Q: A methionine sits on a helix lined with glutamates, at the site where a nanobody meets its target, a bacterial MIP18 family-like domain-containing protein.

The target sequence is: MRTEEEVIEILQMIIDPEVAMDIWTLGLVRKINIIDEKNICFVITYTSQMCPAGPAIQEAIRNEMLNIGFEHATIEVTFDPPWTMPEALKTMMGL

The starting nanobody is: EVQLVESGGGVVQPGGSLRLSCVASRIISRLDGGAWYRQTPGNQRDWLATITPRGRLFYADSVKGRFTVSRDNAKNTVYLQMNSLRPEDTALYYCRDTNSGYWGQGTLVTVSS

Backbone model:
């Protein structure tokens, strides 16, 4: 059964092209729920409600989860609360 | 623009070994992590292996124990070591930069007696 740590490392390979940063470090992934060996659910957000990369990000998440053995990856998108830049990322960028 | 170049393909007998390389063609491009796929005519590309930026390894069941993915960050290169090759491993092999989503042009592996 996959661990949350393994899933996070895969999520760190998925880049938001508008920001050129991985979706995990950007704080776009709000919840990971590994239901069983074949089923996983995510709650995610985007840096804006009109994110044109949104569908590509969702497809990338689904494809990567299938590659590592899941059969179903369900994704919910929320903007409540709105996205804000994580403090760790601000520190990395010298802000 | 980032380009990926696969190399190391060739003709080998069953039970043989090959080592494939994937190099980003631009000096500022980094292959922090990478993935290998293969494709036979008329079929979709099959995922084989992934190495994450932190070095965690994932393998498809069809190649687990026979193939090993690795990297050399100083050379901006990801490798696929293929051992115990079988005729069904005959395919065009691609690497993919997960960052850009671009594919290389592929390197042909033929396993035949």
């Amino acid at each position: 059964m996959r661990t949350e740590e393994e899933v996070i490392e895969i999520l760190q390979m998925i880049i938001d092209p508008e920001v050129a940063m991985d979706i995990w470090t950007l704080g776009l992934v709000r919840k990971i729920n590994i239901i069983d060996e074949k089923n996983i659910c995510f709650v995610i957000t985007y840096t804006s409600q009109m994110c044109p990369a949104g569908p590509a990000i969702q497809e990338a998440i689904r494809n990567e989860m299938l590659n590592i053995g899941f059969e179903h990856a369900t994704i919910e998108v929320t903007f409540d609360p709105p996205w804000t830049m994580p403090e760790a990322l601000k520190t990395m960028m010298g802000l | 623009e980032v380009q990926l170049v696969e190399s190391g393909g060739g003709v080998v007998q069953p039970g043989g070994s090959l080592r494939l390389s994937c190099v980003a063609s631009r000096i500022i491009s980094r292959l922090d992590g990478g993935a290998w796929y293969r494709q036979t005519p008329g079929n979709q590309r099959d995922w084989l292996a992934t190495i994450t930026p932190r070095g965690r390894l994932f393998y498809a069941d069809s190649v687990k124990g026979r193939f090993t993915v690795s990297r050399d960050n100083a050379k901006n290169t990801v490798y696929l070591q293929m051992n115990s090759l079988r005729p069904e491993d005959t395919a065009l092999y691609y690497c993919r930069d997960t960052n850009s989503g671009y594919w290389g042009q592929g390197t042909l592996v033929t396993v035949s007696s």

How do they fit together?

A: All structures and outcomes here are computed, with a model judging each interface in place of an experiment. Numbering is sequential along each chain, not by an antibody scheme.

That methionine is the target's M13, surrounded by the binder's T50, T52 and P53 in CDR2 and T98 in CDR3. One helical turn away, target E9 meets binder T52, R54 and R56. Binder F58 lies against target R2, E6, I10 and I68, and framework W47 rests on target N67.

Q: The first variant is G33M+R54E+R56H. In CDR1, G33 has no steady contact. R54 lies against target E9, while R56 touches E6 and forms a salt bridge with E9. What happens?

A: The variant is predicted to destabilize the complex severely, leaving no reliable pose. Removing two positive charges and adding a negative one beside the target's glutamates is a plausible cause, though the mutations can't be separated.

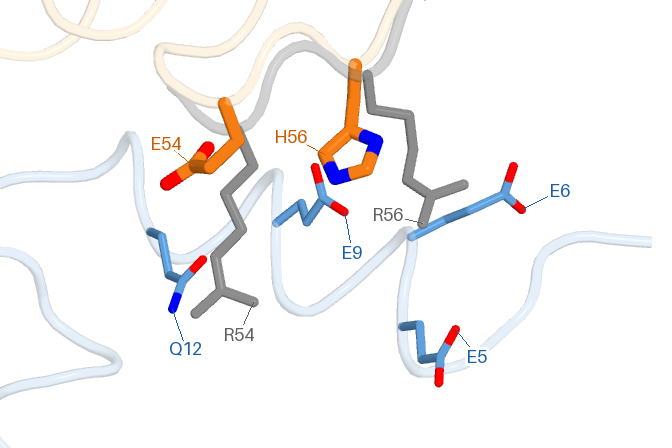
R56H and R54E overlaid on the earlier pose near target E5, E6, E9 and Q12, with old side chains gray, new ones orange and target residues blue. Here and below, any dashes link polar atoms that lie close in one sampled model; the description keeps to bonds found in a majority of the models.

Q: What about R54K alone, changing that neighbor of target E9?

A: It is more likely to bind, by the model, and becomes the running best. Lysine keeps the positive charge and still lies against E9. The contacts don't explain its advantage.

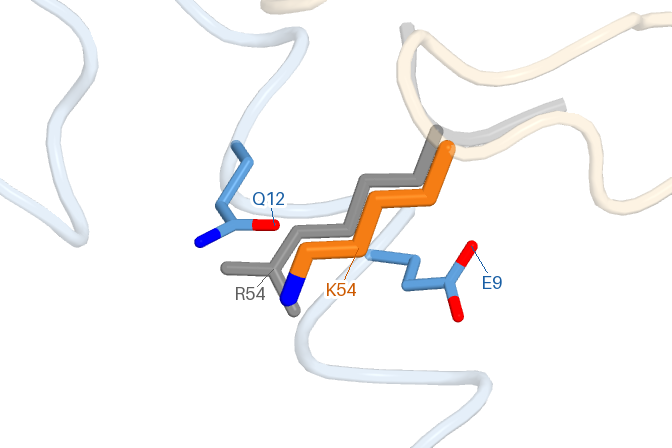
R54K beside target E9 and Q12.

Q: R56N replaces the arginine that touches target E6 and pairs with E9. How does it fare?

A: Binding becomes far less likely, by the model, and no pose is convincing. Asparagine is short and neutral, so it probably supplies neither the reach nor the charge that these glutamates favor.

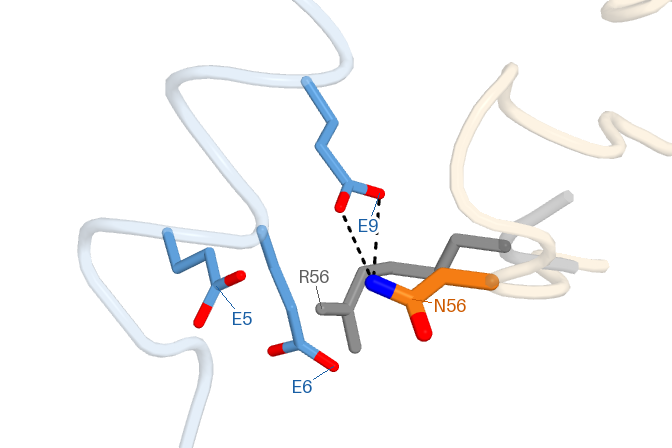
R56N with target E5, E6 and E9.

Q: And K54S, at the lysine resting on target E9?

A: A large destabilization is predicted, without a dependable pose. Arginine and lysine both serve here, which suggests that a long, positive side chain matters even without a defined salt bridge.

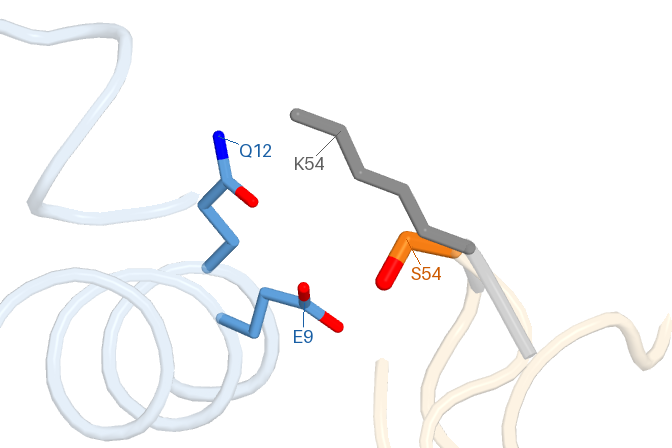
K54S overlaid on the earlier pose near target E9 and Q12.

Q: L31S+D32T changes two CDR1 residues with no steady hold on the target. What follows?

A: The pair is predicted to stabilize the complex and joins R54K in the running best. Neither new residue makes a steady contact. Shedding a negative charge near an acidic target might help, but the contacts offer no explanation.

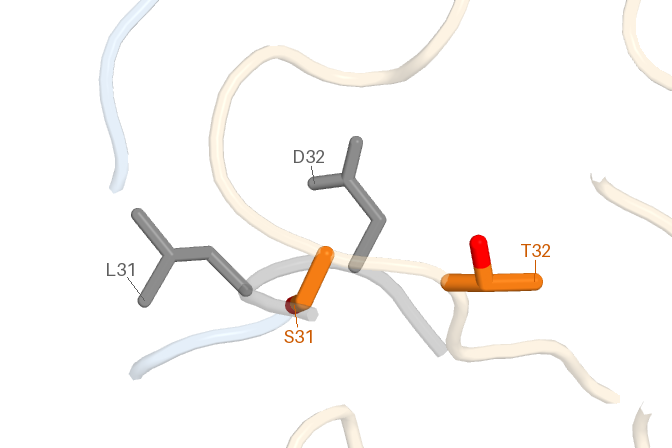
L31S and D32T, with no target residue close enough to draw.

Q: G34W puts a large ring where a CDR1 glycine grazes target M13. Does that matter?

A: Predicted stability is about the same, and the mutation is not kept. The tryptophan finds no lasting contact, so its bulk apparently adds nothing to the interface.

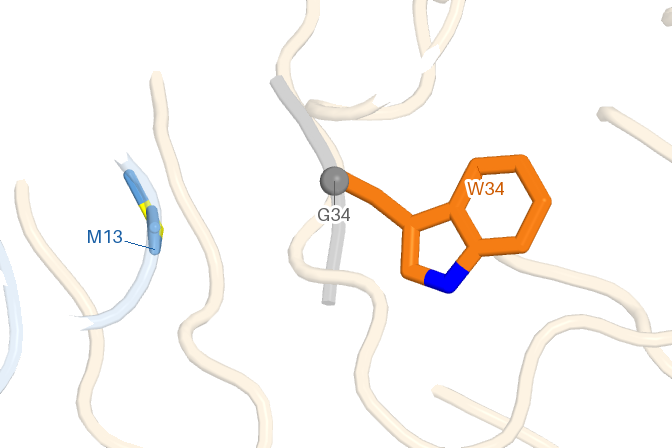
G34W near target M13.

Q: In G33N+F58I+D97S, only F58 starts with steady contacts, against target R2, E6, I10 and I68. What is the outcome?

A: The variant is much less likely to bind, by the model, and lacks a credible pose. Isoleucine may cover that patch less well than a flat aromatic ring, although the other mutations could contribute.

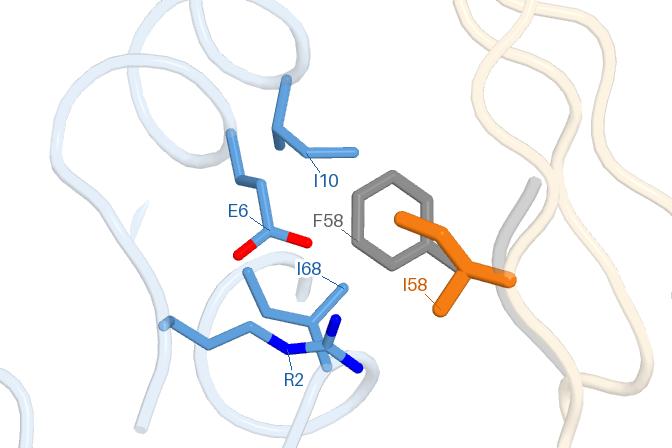
F58I overlaid on the earlier pose near target R2, E6, I10 and I68.

Q: R30S shortens a CDR1 arginine that brushes target D22 and M92. What changes?

A: The model finds binding about equally likely, so R30 stays. Serine loses those light contacts, suggesting that they contribute little in this design.

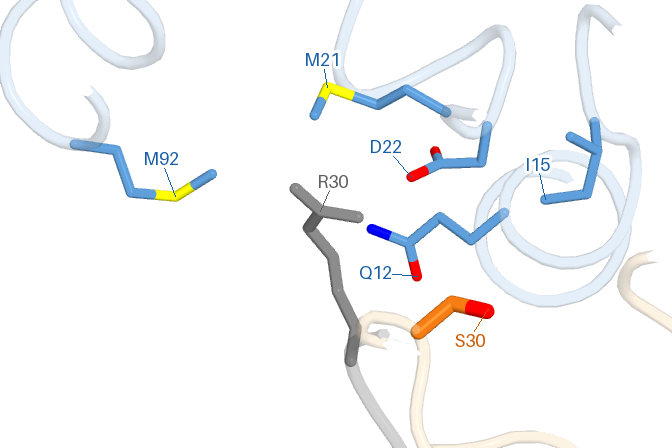
R30S with target Q12, I15, M21, D22 and M92.

Q: G33R+F58K+D97L again changes two residues without steady contacts, plus the ring lying on target I10 and I68. How does it do?

A: It is predicted to destabilize the complex greatly, and no trustworthy pose emerges. Lysine would bring charge onto a partly hydrophobic patch beside target R2, though its effect isn't isolated.

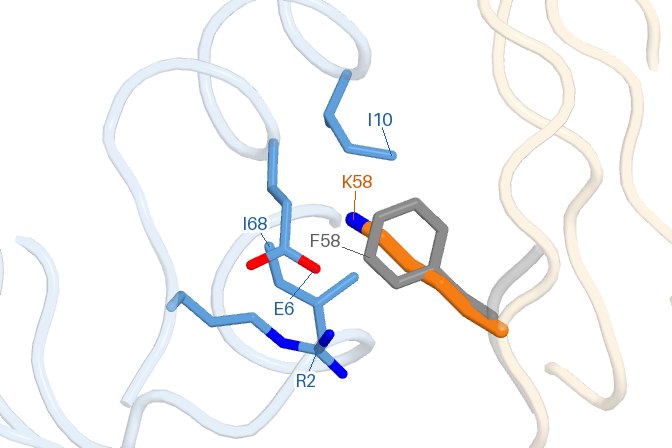
F58K overlaid on the earlier pose near target R2, E6, I10 and I68.

Q: Consider G33D+T98R. G33 has no steady partner, and T98 lightly touches target M13 and I14 in the running best.

A: This one is less likely to bind, by the model. The pose shifts: R98 forms a salt bridge with target E64, while D33 hydrogen-bonds to N67 but sits near E64's like charge. Binder W47 gains contacts with target I68, G69 and the N67 backbone.

Meanwhile, binder T50 leaves M13, T52 loses its hydrogen bond to E9, and K54 leaves E9. The new contacts apparently don't repay those losses.

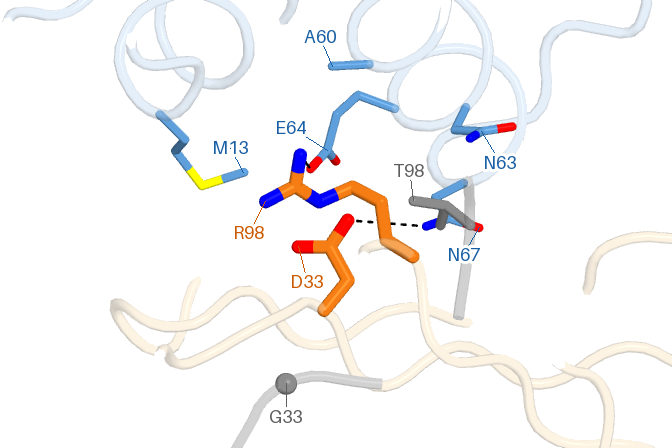
T98R and G33D near target M13, N63, E64 and N67, with the old binder overlaid on the new pose.

Q: What about I51T+P53T+R56G? I51 grazes target M13, P53 presses against it, and R56 meets E6 and E9.

A: The complex is predicted to be far less stable, with no reliable pose. Losing R56 could be enough, given R56N, so this says little about the threonines.

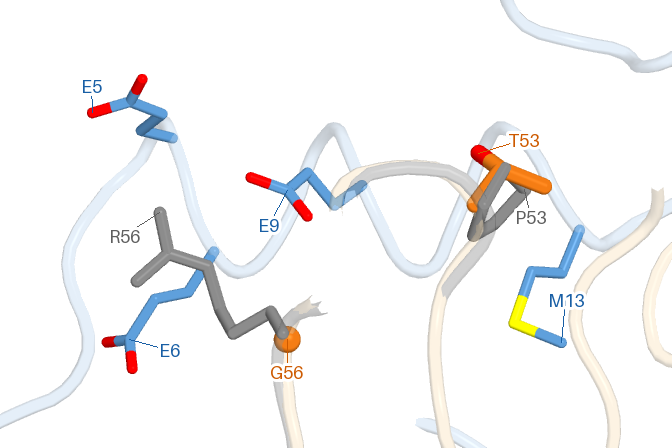
R56G and P53T overlaid on the earlier pose near target E5, E6, E9 and M13.

Q: N99K+S100T alters CDR3, where N99 rests on target I15 and S100 has no steady contact. What results?

A: The pair is predicted to destabilize the complex. The pose shifts, K99 only skims I15, and T100 gains no partner. A charged lysine may suit that hydrophobic neighbor poorly.

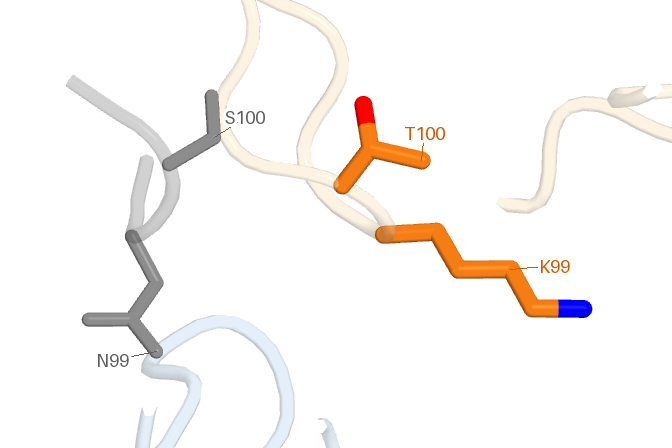
N99K and S100T with the old binder overlaid on the new pose, and no target residue close enough to draw.

Q: K54Y+R56E replaces both positive residues touching target E9. How does the model respond?

A: It finds binding far less likely and settles on no convincing pose. Tyrosine removes one positive charge and glutamate reverses the other, probably turning attraction into repulsion.

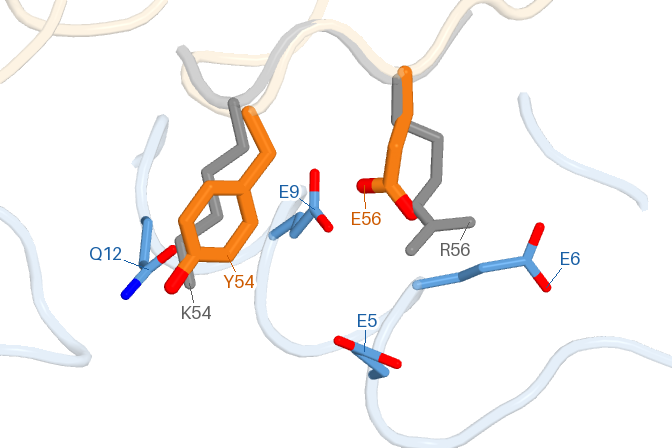
K54Y and R56E overlaid on the earlier pose near target E5, E6, E9 and Q12.

Q: In I28F+G33D, CDR1's I28 brushes target I15, and G33 has no steady contact. What is predicted?

A: Strong destabilization, with the nanobody in a different pose. F28 holds nothing steadily, and D33 again lies near target E64. Repulsion may contribute in both G33D variants, though neither isolates it.

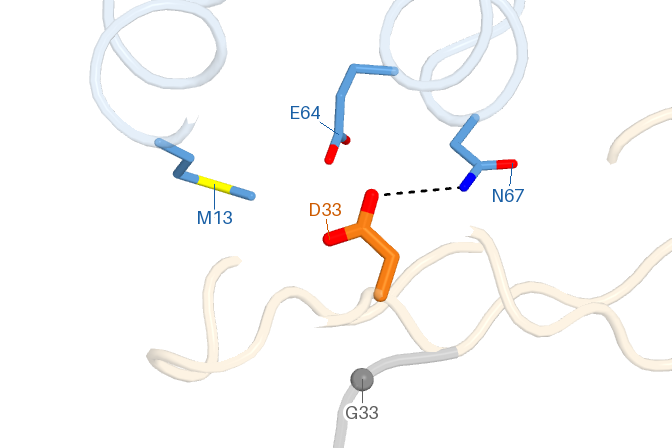
G33D near target M13, E64 and N67, with the old binder overlaid on the new pose.

Q: And I28N+P53V+R56G? I28 grazes target I15, P53 lies on M13, and R56 engages E6 and E9.

A: By the model, it is much less likely to bind. The pose changes, N28 and V53 have no steady partners, and G56 hardly reaches E9. The missing salt bridge is again a likely cause.

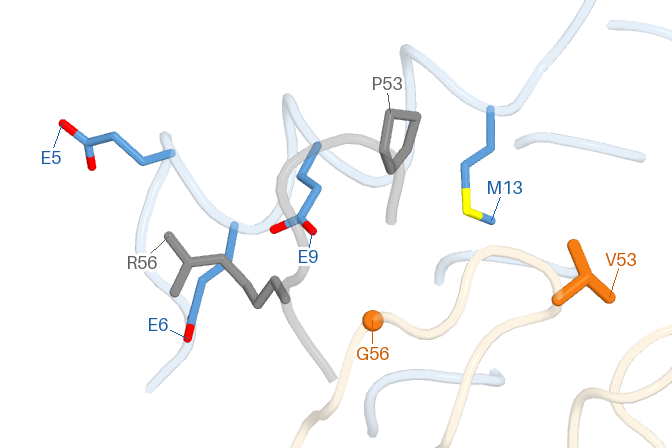
R56G and P53V with target E5, E6, E9 and M13.

Q: Take T52I+R56Y+F58V. T52 hydrogen-bonds to target E9 and touches M13, R56 pairs with E9, and F58 covers the I10 and I68 patch.

A: A large loss of stability is predicted, with no dependable pose. The hydrogen-bonding hydroxyl, the positive charge and F58's ring all go together, so their shares can't be assigned.

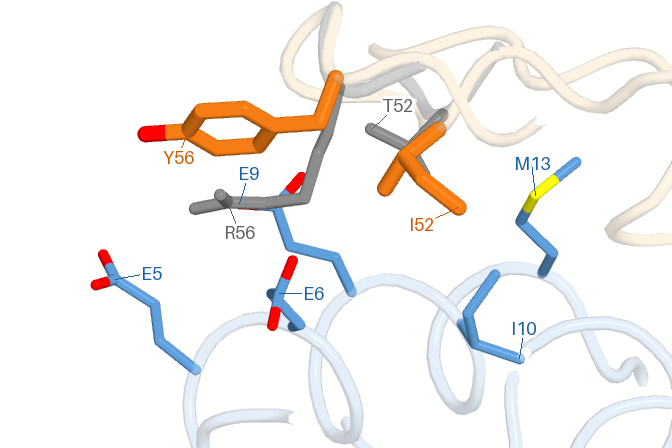
R56Y and T52I overlaid on the earlier pose near target E5, E6, E9, I10 and M13.

Q: How about I28V+G34A+P53G? I28 lightly touches target I15, G34 brushes M13, and P53 sits against M13.

A: These mutations are predicted to stabilize the complex, and all three enter the running best. A34 still brushes M13, while V28 and G53 make no steady contact. Binder R56 now forms salt bridges with both E5 and E9. Glycine may let CDR2 settle differently, but no single mutation can take the credit.

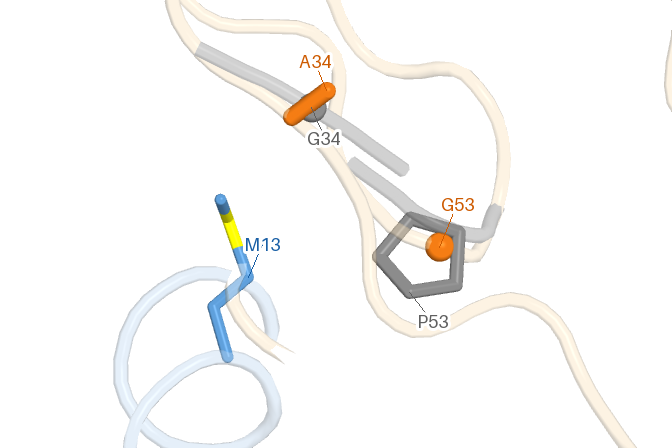
P53G and G34A near target M13.

Q: R56S+T98I changes that arginine, which also touches target E6, and the threonine now resting on M13. What happens?

A: Binding is far less likely, by the model, and no pose is credible. Serine can form neither salt bridge, which probably explains much of the loss and obscures isoleucine's effect.

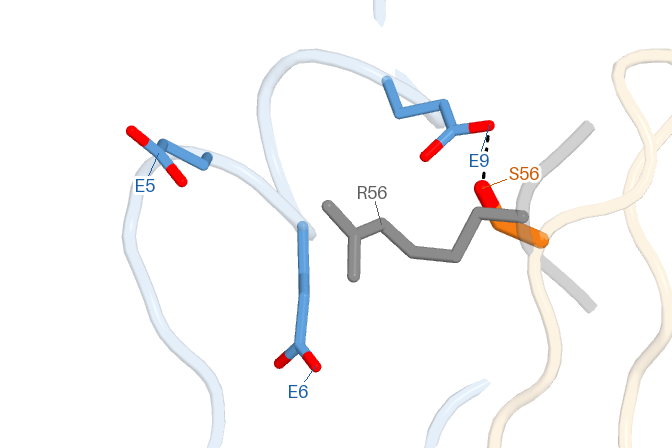
R56S with target E5, E6 and E9.

Q: In A34V+I51M+R56Y, A34 and I51 each graze target M13, and R56 pairs with E5 and E9. How does it compare?

A: It is predicted to destabilize the complex. In a different pose, Y56 lies against the target's K31, N33 and V43 and hydrogen-bonds to that N33. V34 and M51 have no steady contacts. Without arginine, the loop seems to lose its hold on the acidic helix.

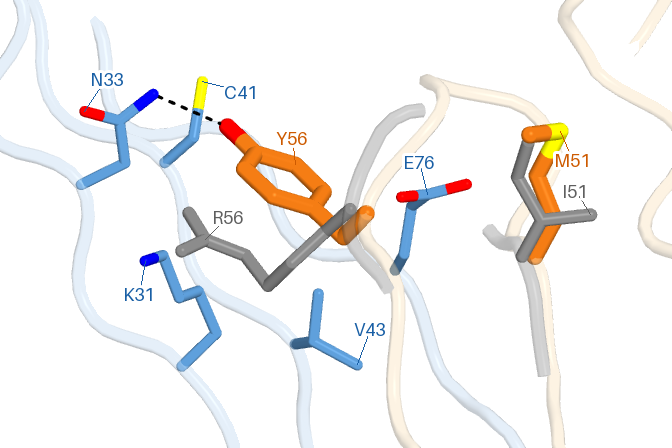
R56Y and I51M near target K31, N33 and V43, with the old binder overlaid on the new pose.

Q: Which design is best overall?

A: The one carrying I28V+L31S+D32T+G34A+P53G+R54K. By the model, it is far more likely to bind than the start, and its interface is confidently predicted.

Its sequence is: EVQLVESGGGVVQPGGSLRLSCVASRIVSRSTGAAWYRQTPGNQRDWLATITGKGRLFYADSVKGRFTVSRDNAKNTVYLQMNSLRPEDTALYYCRDTNSGYWGQGTLVTVSS

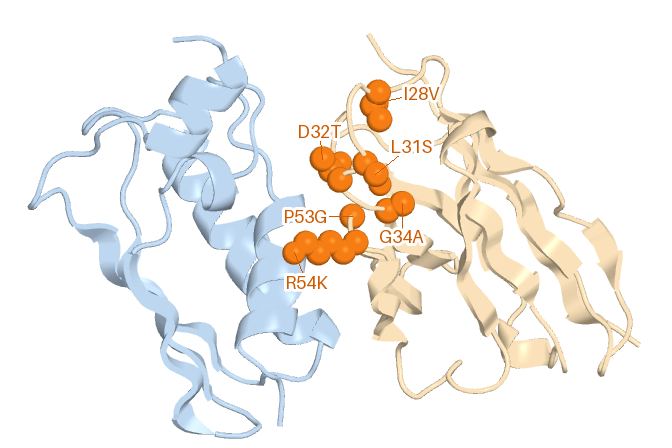
The final complex, with the target pale blue, the binder pale orange and side chains that differ from the start as orange spheres.

Q: What does this target want from a binder?

A: The predictions favor long, positive side chains facing its acidic helix: arginine at binder position 56 for target E5 and E9, and lysine at 54 beside E9. Single mutations support these two most directly.

The favored pose also has small threonines at 50, 52 and 98 around target M13, with T52 hydrogen-bonding to E9. Aromatic F58 covers target I10 and I68, and W47 rests on N67. Binder R30 ends up in a salt bridge with target D22, though it seemed dispensable earlier.

The predictions disfavor short, neutral or acidic replacements at 54 and 56. Less certainly, they argue against losing F58's ring, putting aspartate at 33 near target E64, or gaining contacts elsewhere at the expense of those with E9 and M13.